Q: The target is a T9SS type A sorting domain-containing protein from Bacteroidota, possibly just one domain of it: MPDTEDALNAFLGNGLFLVNLPKYFFDEELQFNLVNVAGERIWQNESVGQPSMIFEMGQIPTGFYILTVSSGKLKRSTLVLSNQGY
The starting binder is an antibody Fv: VH: QVQLVQSGAEVAKPGTSVKLSCKASGYDSTNFIVQWVKQRPGQGLEWIGTIRTRSMRLGYAQKFQGKATLTADKSSKTVYMHLSSLASEDSAVYYCARPTNQVNILKLYWGQGTSVTVSS VL: DIVMTQSHLSMSTSLGDPVSITCKASQDVDDWLAWYQQKPGQSPRRLIYSYSGPFIGVPDRFTGSGAGTDFTFTISSVQAEDLAVYYCQQSDPKGKTFGGGTKLEIK

Computed backbone of the complex, before any changes:
């Protein structure tokens, strides 16, 4: 069976940023970058990867964002939708 | 507060081996990451390798492939480094270091260092 | 392995003056670079990791800049407690390499 739980996905709502990591990021030193559609970095963090992570982020304008998680040259990106202002 | 306590000084003969330990205290987690660093007297720092206990993923510097072997005992929160075929260039202080598991912090905590002296 | 070169083995400065220590990587490391301080008889301390700001507990006078292959560590106003050896490190999680170190001295 395909392993669909081994993907980067994330959810932003109520001032919290929830990130689920693929296994190759577990216990790795990671950079997190969140950019808006214009390519501007709006948030950055550096942490040791856990299977599920929660960040406090505050108000983020409604819209689409791209999260990129990297461990050295290994990078993965996912689309994130802000739910703040439907 | 996280503390790393390393095993005591070692004196060893050339051609033998030693096993160093680094024990974490503080936060209750069995999944951790530890780096090892070598420093010869009066010289700079050398990264030896990193062990990640959840995946058992290991990384070694090319220079230390075959020289150093990293292992762990997750229940005791202890990592070990085995140094084989000891020679005079292995005489050094060896440090372990661990990033915090706390989100939003990549602070590195260090052990006090273990002195290894290889003498004939 | 990636070679990290710190071109100055030592640098002299005066208290209160700025100082900059440089580091060059043999290949592009993006911003996966850290700066370490080691005082005599002490374990190393990581001051800066892959961003310009220092960790909690590191004085604001310490900053890092650069990306790719060329990196700079700056102390904006040198204090007596800053006398140490400073190391750069390319900090790729898969394999790390320290520079040779730069000793900071007061003239």
């Amino acid at each position: 069976m395909p392993d669909t739980e081994d993907a980067l996905n994330a959810f932003l709502g109520n001032g919290l940023f929830l990130v689920n990591l693929p296994k190759y990021f577990f216990d790795e030193e990671l950079q997190f970058n969140l950019v808006n559609v214009a390519g501007e970095r709006i948030w950055q963090n550096e942490s040791v990867g856990q299977p599920s992570m929660i960040f406090e982020m505050g108000q983020i304008p409604t819209g689409f964002y791209i999260l990129t998680v990297s461990s050295g040259k290994l990078k993965r990106s996912t689309l994130v939708l802000s739910n703040q202002g439907y | 507060q996280v503390q790393l306590v390393q095993s005591g000084a070692e004196v060893a003969k050339p051609g033998t081996s030693v096993k160093l330990s680094c024990k974490a205290s503080g936060y209750d987690s069995t999944n951790f990451i530890v780096q090892w660093v070598k420093q010869r007297p009066g010289q700079g720092l050398e990264w030896i390798g990193t062990i990640r206990t959840r995946s058992m993923r290991l990384g070694y510097a090319q220079k230390f492939q075959g020289k150093a072997t990293l292992t762990a005992d997750k229940s005791s929160k202890t990592v070990y480094m085995h140094l084989s075929s000891l020679a005079s260039e292995d005489s050094a202080v060896y440090y372990c270091a661990r990033p915090t598991n706390q989100v939003n912090i990549l602070k590195l905590y260090w052990g006090q260092g273990t002195s290894v002296t290889v003498s004939s | 392995d990636i070679v990290m070169t710190q071109s100055h083995l030592s640098m002299s400065t005066s208290l209160g003056d700025p100082v900059s220590i440089t580091c060059k990587a043999s290949q592009d490391v993006d911003d996966w670079l850290a700066w370490y301080q080691q005082k005599p008889g002490q374990s190393p301390r990581r001051l800066i990791y892959s961003y310009s700001g220092p960790f909690i507990g590191v004085p604001d006078r310490f900053t890092g800049s650069g990306a790719g292959t060329d990196f700079t560590f700056t102390i904006s106003s040198v204090q007596a407690e800053d006398l140490a050896v400073y190391y750069c490190q390319q900090s790729d999680p898969k394999g790390k390499t320290f520079g040779g170190g730069t000793k900071l001295e007061i003239k």
How does it sit?

A: Binder residues are prefixed H: or L: and numbered sequentially along each chain; target residues have no prefix. H:Arg52, H:Arg54, H:Arg57, L:Arg46 and L:Lys96 form salt bridges with an acidic stretch, Asp27 to Glu29. CDR-H3 lies along Asn45 to Val48, and L:Trp32 covers Glu29 to Gln31 and Ser70 to Gly72. All structures and effects here come from computation, not experiment.

Q: What happens with asparagine in place of H:Ile33 and arginine in place of H:Ile105?

A: H:Ile33, in CDR-H1, packs against Asp27, while H:Ile105, in CDR-H3, only grazes Glu46 and Ser47. The mutant ranks about level, so the parent sequence stays. The asparagine hydrogen-bonds to the Asp27 backbone, perhaps an even trade for packing, and the arginine hardly reaches Glu46.

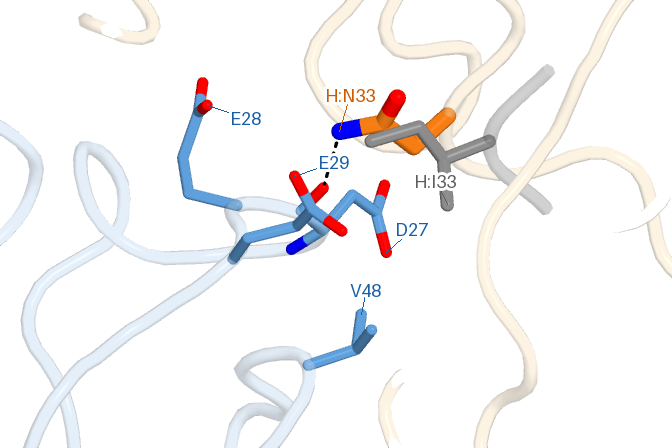
Asparagine in place of H:Ile33 near Asp27, Glu28, Glu29 and Val48, with the old side chain gray, the new one orange and the target blue. The close-ups each come from a single predicted structure, whose polar contacts are dashed; some don't hold up in repeat predictions, and the text doesn't count them.

Q: And phenylalanine in place of H:Asn31?

A: This CDR-H1 asparagine just brushes Asp27. The mutation is expected to enhance affinity and enters the parent sequence. The ring makes no lasting contact in this model, so the contacts leave the gain unexplained.

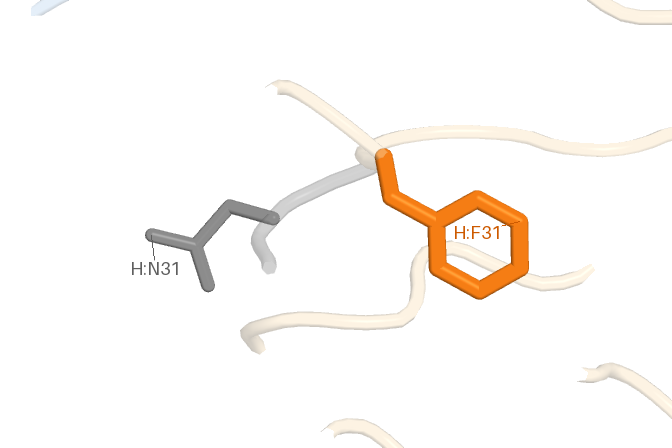
Phenylalanine in place of H:Asn31, with the old binder overlaid on the new pose.

Q: What about leucine in place of H:Pro99, with glutamate in place of L:Asp31?

A: The CDR-H3 proline rests on Val48, and the CDR-L1 aspartate now only skims Gln31. This pair ranks higher, and both carry forward. The leucine packs against Glu29, while the glutamate bridges to Arg41 and hydrogen-bonds through its backbone to Gln31. Longer reach may help at either position, despite lost light-chain bonds to Lys73.

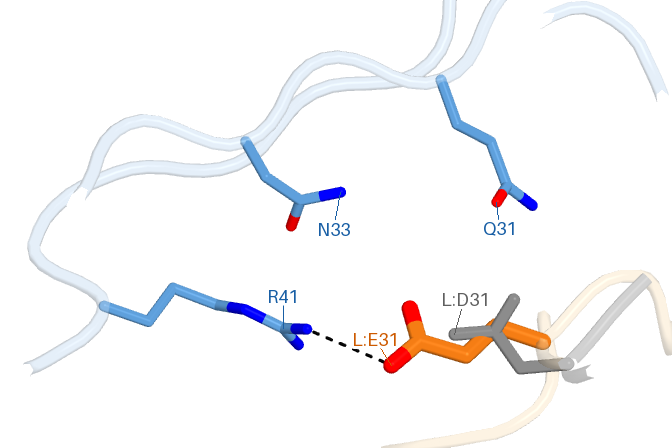
Glutamate in place of L:Asp31, with Gln31, Asn33 and Arg41.

Q: Serine in place of H:Phe32 and glycine in place of H:Arg57?

A: H:Phe32 has no regular target contact; H:Arg57, in CDR-H2, forms a salt bridge with Glu28. Affinity is expected to improve, and the mutant becomes the parent sequence. Neither new residue makes much contact, but H:Phe31 now packs against Gln50 and Pro51, and H:Ile33 shifts from Asp27 to Glu28. Removing bulk may let CDR-H1 settle better.

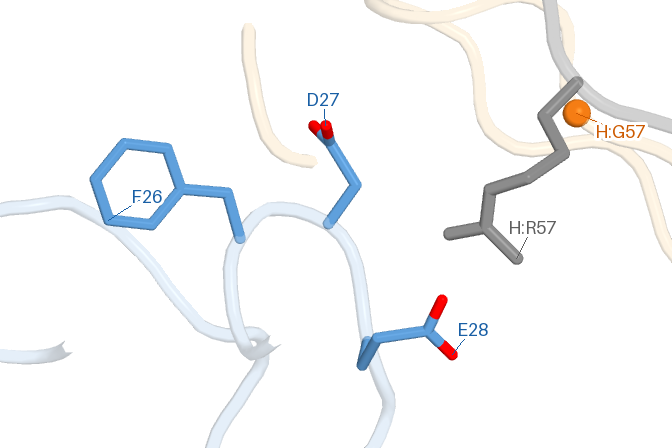
Glycine in place of H:Arg57, with Phe26, Asp27 and Glu28.

Q: How do alanine in place of H:Leu106 and arginine in place of L:Lys96 fare?

A: The CDR-H3 leucine lies against Glu46 and Ser47, and the CDR-L3 lysine pairs with Glu29. The mutant ranks far lower and is dropped. Alanine still touches both residues, adding a backbone hydrogen bond to Glu46, and arginine keeps the salt bridge. However, CDR-L2 loses hydrogen bonds to Gln44 and Arg41, so the size changes may disturb the wider fit.

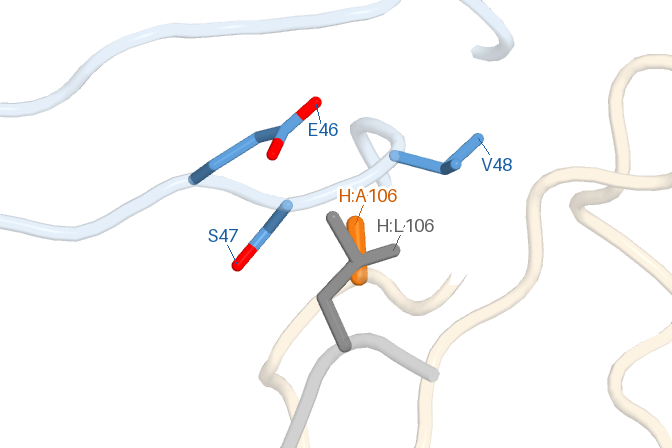
Alanine in place of H:Leu106, with Glu46, Ser47 and Val48.

Q: Threonine in place of H:Asn104, together with asparagine in place of L:Trp32?

A: H:Asn104, in CDR-H3, packs against Ile54 and hydrogen-bonds to its backbone. The CDR-L1 tryptophan spans Glu29 to Gln31, Ser71 and Gly72. These mutations are expected to reduce affinity and are not kept. Threonine loses hold of the target, and the new asparagine retains only Gly72, probably being too small to replace the broad ring.

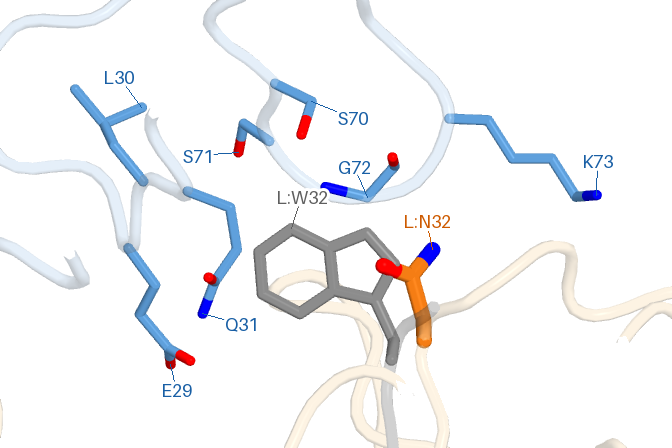
Asparagine in place of L:Trp32, with Glu29 to Gln31 and Ser70 to Lys73.

Q: What does arginine in place of H:Ile33 do?

A: The isoleucine now nestles among Glu28, Glu29 and Val48. The mutant ranks lower, leaving the parent sequence unchanged. Arginine gains a salt bridge with Glu28 and a hydrogen bond to the Asp27 backbone, but gives up Val48, and H:Phe31 and H:Arg52 lose packing. Since asparagine was tolerated earlier, crowding is a likelier cause than polarity alone.

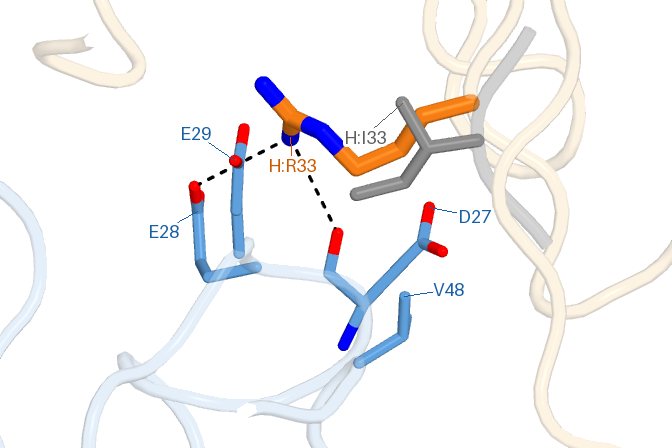
Arginine in place of H:Ile33, with Asp27, Glu28, Glu29 and Val48.

Q: Glycine in place of L:Ser91?

A: This CDR-L3 serine makes only glancing contact with Glu29. The ranking is essentially unchanged, and serine stays. Glycine sits just as lightly there, suggesting the hydroxyl contributes little.

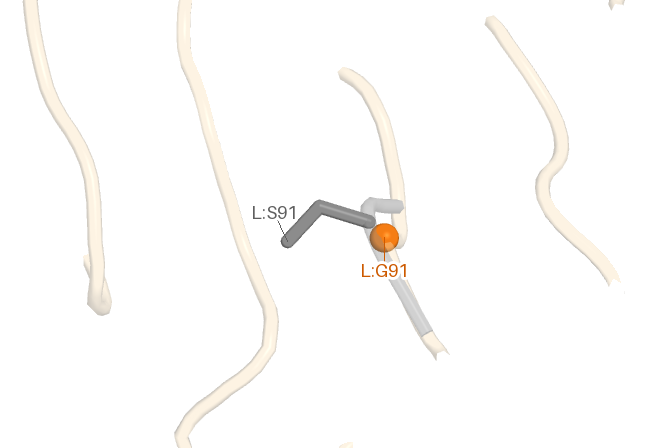
Glycine in place of L:Ser91, with no target residue close enough to draw.

Q: What about alanine in place of L:Gly53 and tyrosine in place of L:Asp92?

A: The CDR-L2 glycine grazes Gln44, and the CDR-L3 aspartate grazes Gly72 and Lys73. Together the mutations are expected to enhance affinity, and both join the parent sequence. Alanine remains peripheral, whereas tyrosine packs onto the Gly72–Lys73 loop, and L:Pro93 also reaches Lys73. A flat ring suits exposed glycine backbone and lysine's hydrocarbon stem, a plausible explanation, though tyrosine is not tested alone.

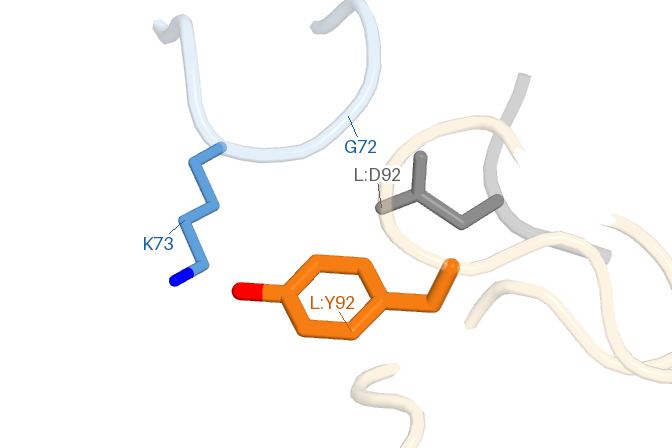
Tyrosine in place of L:Asp92, with Gly72 and Lys73.

Q: And glutamate in place of L:Asp30?

A: This CDR-L1 aspartate forms a salt bridge with Lys75. No real change in affinity is expected, so it remains. Glutamate makes the same bridge, presumably because the flexible lysine accommodates either length.

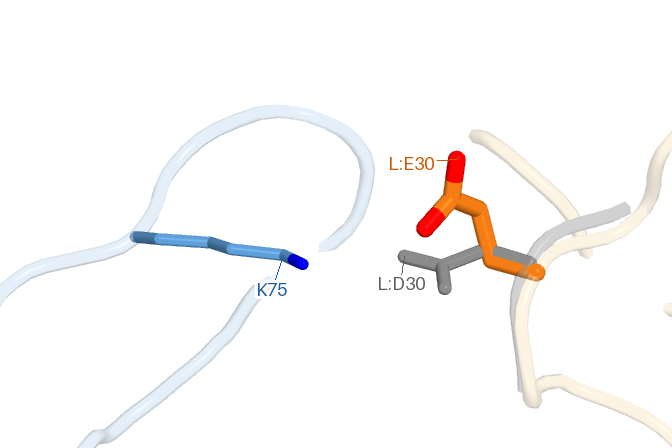
Glutamate in place of L:Asp30, with Lys75.

Q: Threonine in place of L:Tyr92 and glutamine in place of L:Pro93?

A: Both existing residues press against Gly72 and Lys73. This mutant ranks lower and is set aside. Threonine makes no stable contact, and glutamine moves to Ser71, hydrogen-bonding to its backbone. That apparently cannot repay the lost packing, and L:Lys94 ends up near the like-charged Lys73.

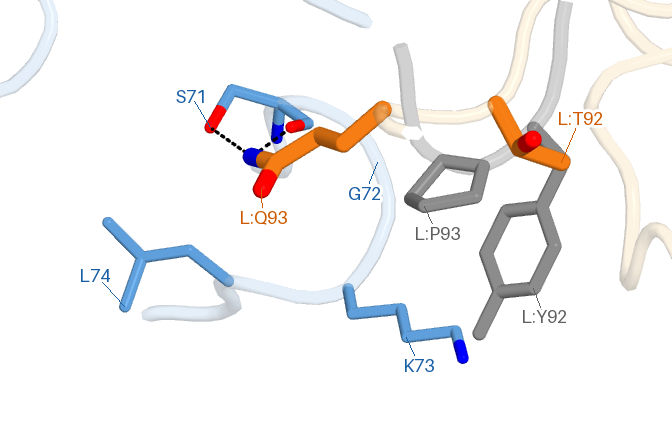
Threonine in place of L:Tyr92 and glutamine in place of L:Pro93, with Ser71, Gly72, Lys73 and Leu74.

Q: What comes of tyrosine in place of H:Leu99 and valine in place of H:Thr100?

A: The leucine packs against Glu29 and Val48, which the threonine only brushes. Reduced affinity is expected, so the parent sequence stands. Tyrosine keeps the same partners, valine makes no firm contact, and H:Asn101 loses its hydrogen bond to Ser47. The larger ring may nudge CDR-H3 aside, though the contacts say little.

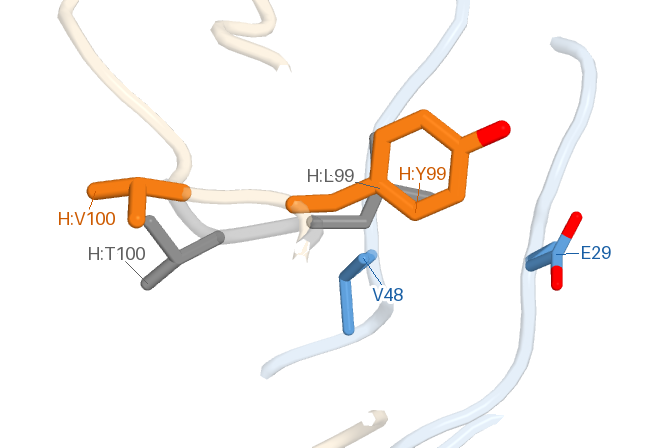
Tyrosine in place of H:Leu99 and valine in place of H:Thr100, with Glu29 and Val48.

Q: Alanine in place of H:Leu106, combined with asparagine in place of L:Trp32?

A: The leucine covers Glu46 and Ser47; the tryptophan covers Glu29 to Gln31 and Ser70 to Gly72. Affinity is expected to fall sharply, and neither is kept. Alanine again bonds to the Glu46 backbone, but asparagine scarcely touches even Gly72. Shrinking both probably strips away too much packing.

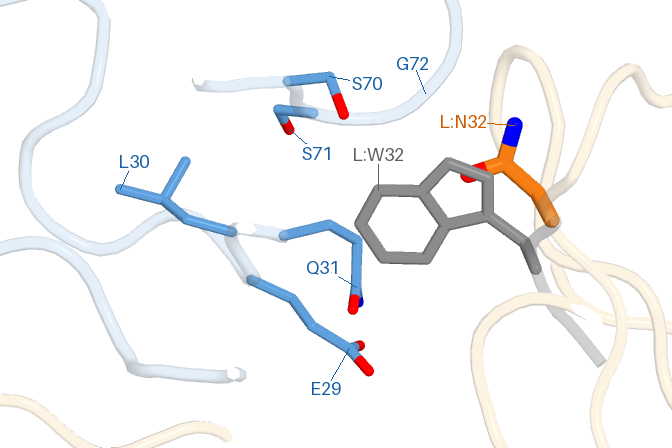
Asparagine in place of L:Trp32, with Glu29 to Gln31 and Ser70 to Gly72.

Q: Histidine in place of H:Phe31 and glutamine in place of L:Tyr49?

A: The phenylalanine now contacts Phe26, Asp27, Gln50 and Pro51, and the framework tyrosine lies against Asn45 and Glu46. The mutant ranks about the same and is not adopted. Histidine keeps Gln50 and hydrogen-bonds to Asp27, while glutamine keeps Glu46, to which L:Ser50 now hydrogen-bonds. New polar contacts may offset the reduced packing.

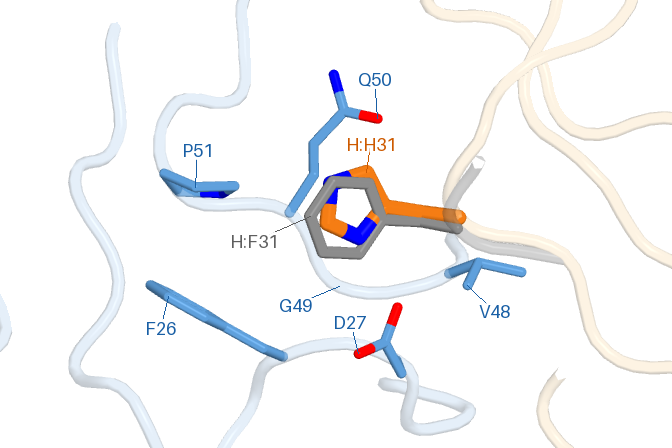
Histidine in place of H:Phe31, with Phe26, Asp27 and Val48 to Pro51.

Q: Serine in place of H:Asn104 and tyrosine in place of L:Lys96?

A: The asparagine holds Ile54 by packing and a hydrogen bond to its backbone; the lysine bridges to Glu29. The pair ranks lower and is discarded. Serine keeps the hydrogen bond without the packing, and tyrosine offers Glu29 only an uncharged hydrogen bond. Either loss could matter, even though L:Arg46 picks up a bridge to Glu29.

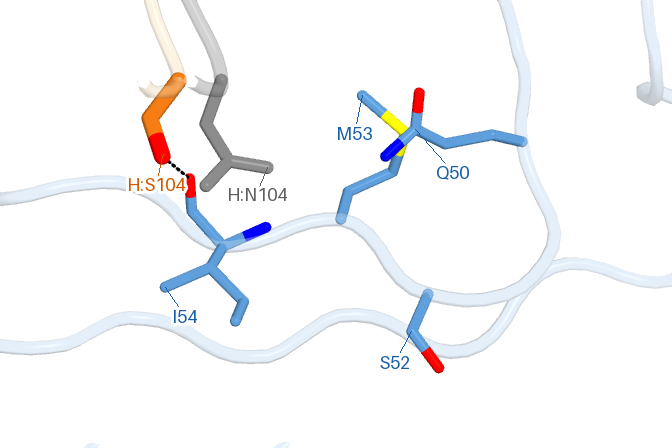
Serine in place of H:Asn104, with Gln50, Ser52, Met53 and Ile54.

Q: Glycine in place of H:Ser55 and histidine in place of L:Ser50?

A: The CDR-H2 serine skims Asp27, while the CDR-L2 serine hydrogen-bonds to Gln31 and Gln44. The mutations are expected to reduce affinity, so both serines stay. Glycine has no steady partner, and histidine merely leans on Gln31. A small hydroxyl probably fits between the glutamines better than a ring.

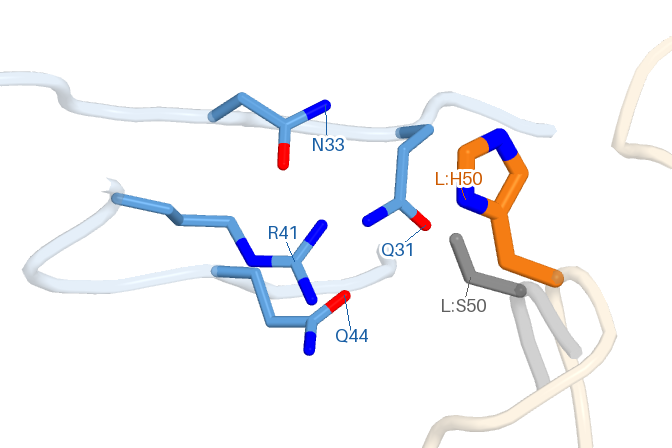
Histidine in place of L:Ser50, with Gln31, Asn33, Arg41 and Gln44.

Q: Which design is best overall?

A: It carries H:Phe31, H:Ser32, H:Gly57, H:Leu99, L:Glu31, L:Ala53 and L:Tyr92, ranks far higher than the start, and has a confidently predicted interface.
Its sequence is: VH: QVQLVQSGAEVAKPGTSVKLSCKASGYDSTFSIVQWVKQRPGQGLEWIGTIRTRSMGLGYAQKFQGKATLTADKSSKTVYMHLSSLASEDSAVYYCARLTNQVNILKLYWGQGTSVTVSS VL: DIVMTQSHLSMSTSLGDPVSITCKASQDVDEWLAWYQQKPGQSPRRLIYSYSAPFIGVPDRFTGSGAGTDFTFTISSVQAEDLAVYYCQQSYPKGKTFGGGTKLEIK

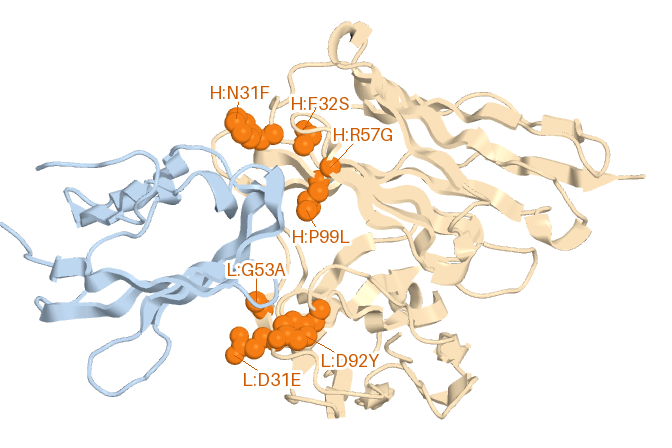
The final complex, with the target pale blue, the binder pale orange and side chains differing from the start as orange spheres.

Q: What does this target want from a binder?

A: The predictions favor close packing supported by complementary charges. They point to broad rings at L:Trp32 and L:Tyr92 against the Gly72 region, and phenylalanine, or perhaps histidine, at H:31 near Gln50. Medium aliphatic side chains suit H:Ile33, H:Leu99 and H:Leu106, along the Glu29 and Glu46–Val48 strands.

H:Arg52, H:Arg54, L:Lys94 and L:Lys96 meet the acidic stretch, while acids at L:30 and L:31 meet Lys75 and Arg41. Compact polar residues at H:Asn104 and L:Ser50 supply hydrogen bonds.

The predictions argue against shrinking L:Trp32, L:Tyr92 or H:Leu106, and against bulkier residues at H:33, H:99 or L:50, though most of this evidence comes from paired mutations. Extra salt bridges are not automatically favored: the design ranks higher after losing H:Arg57, and lower with arginine at H:33.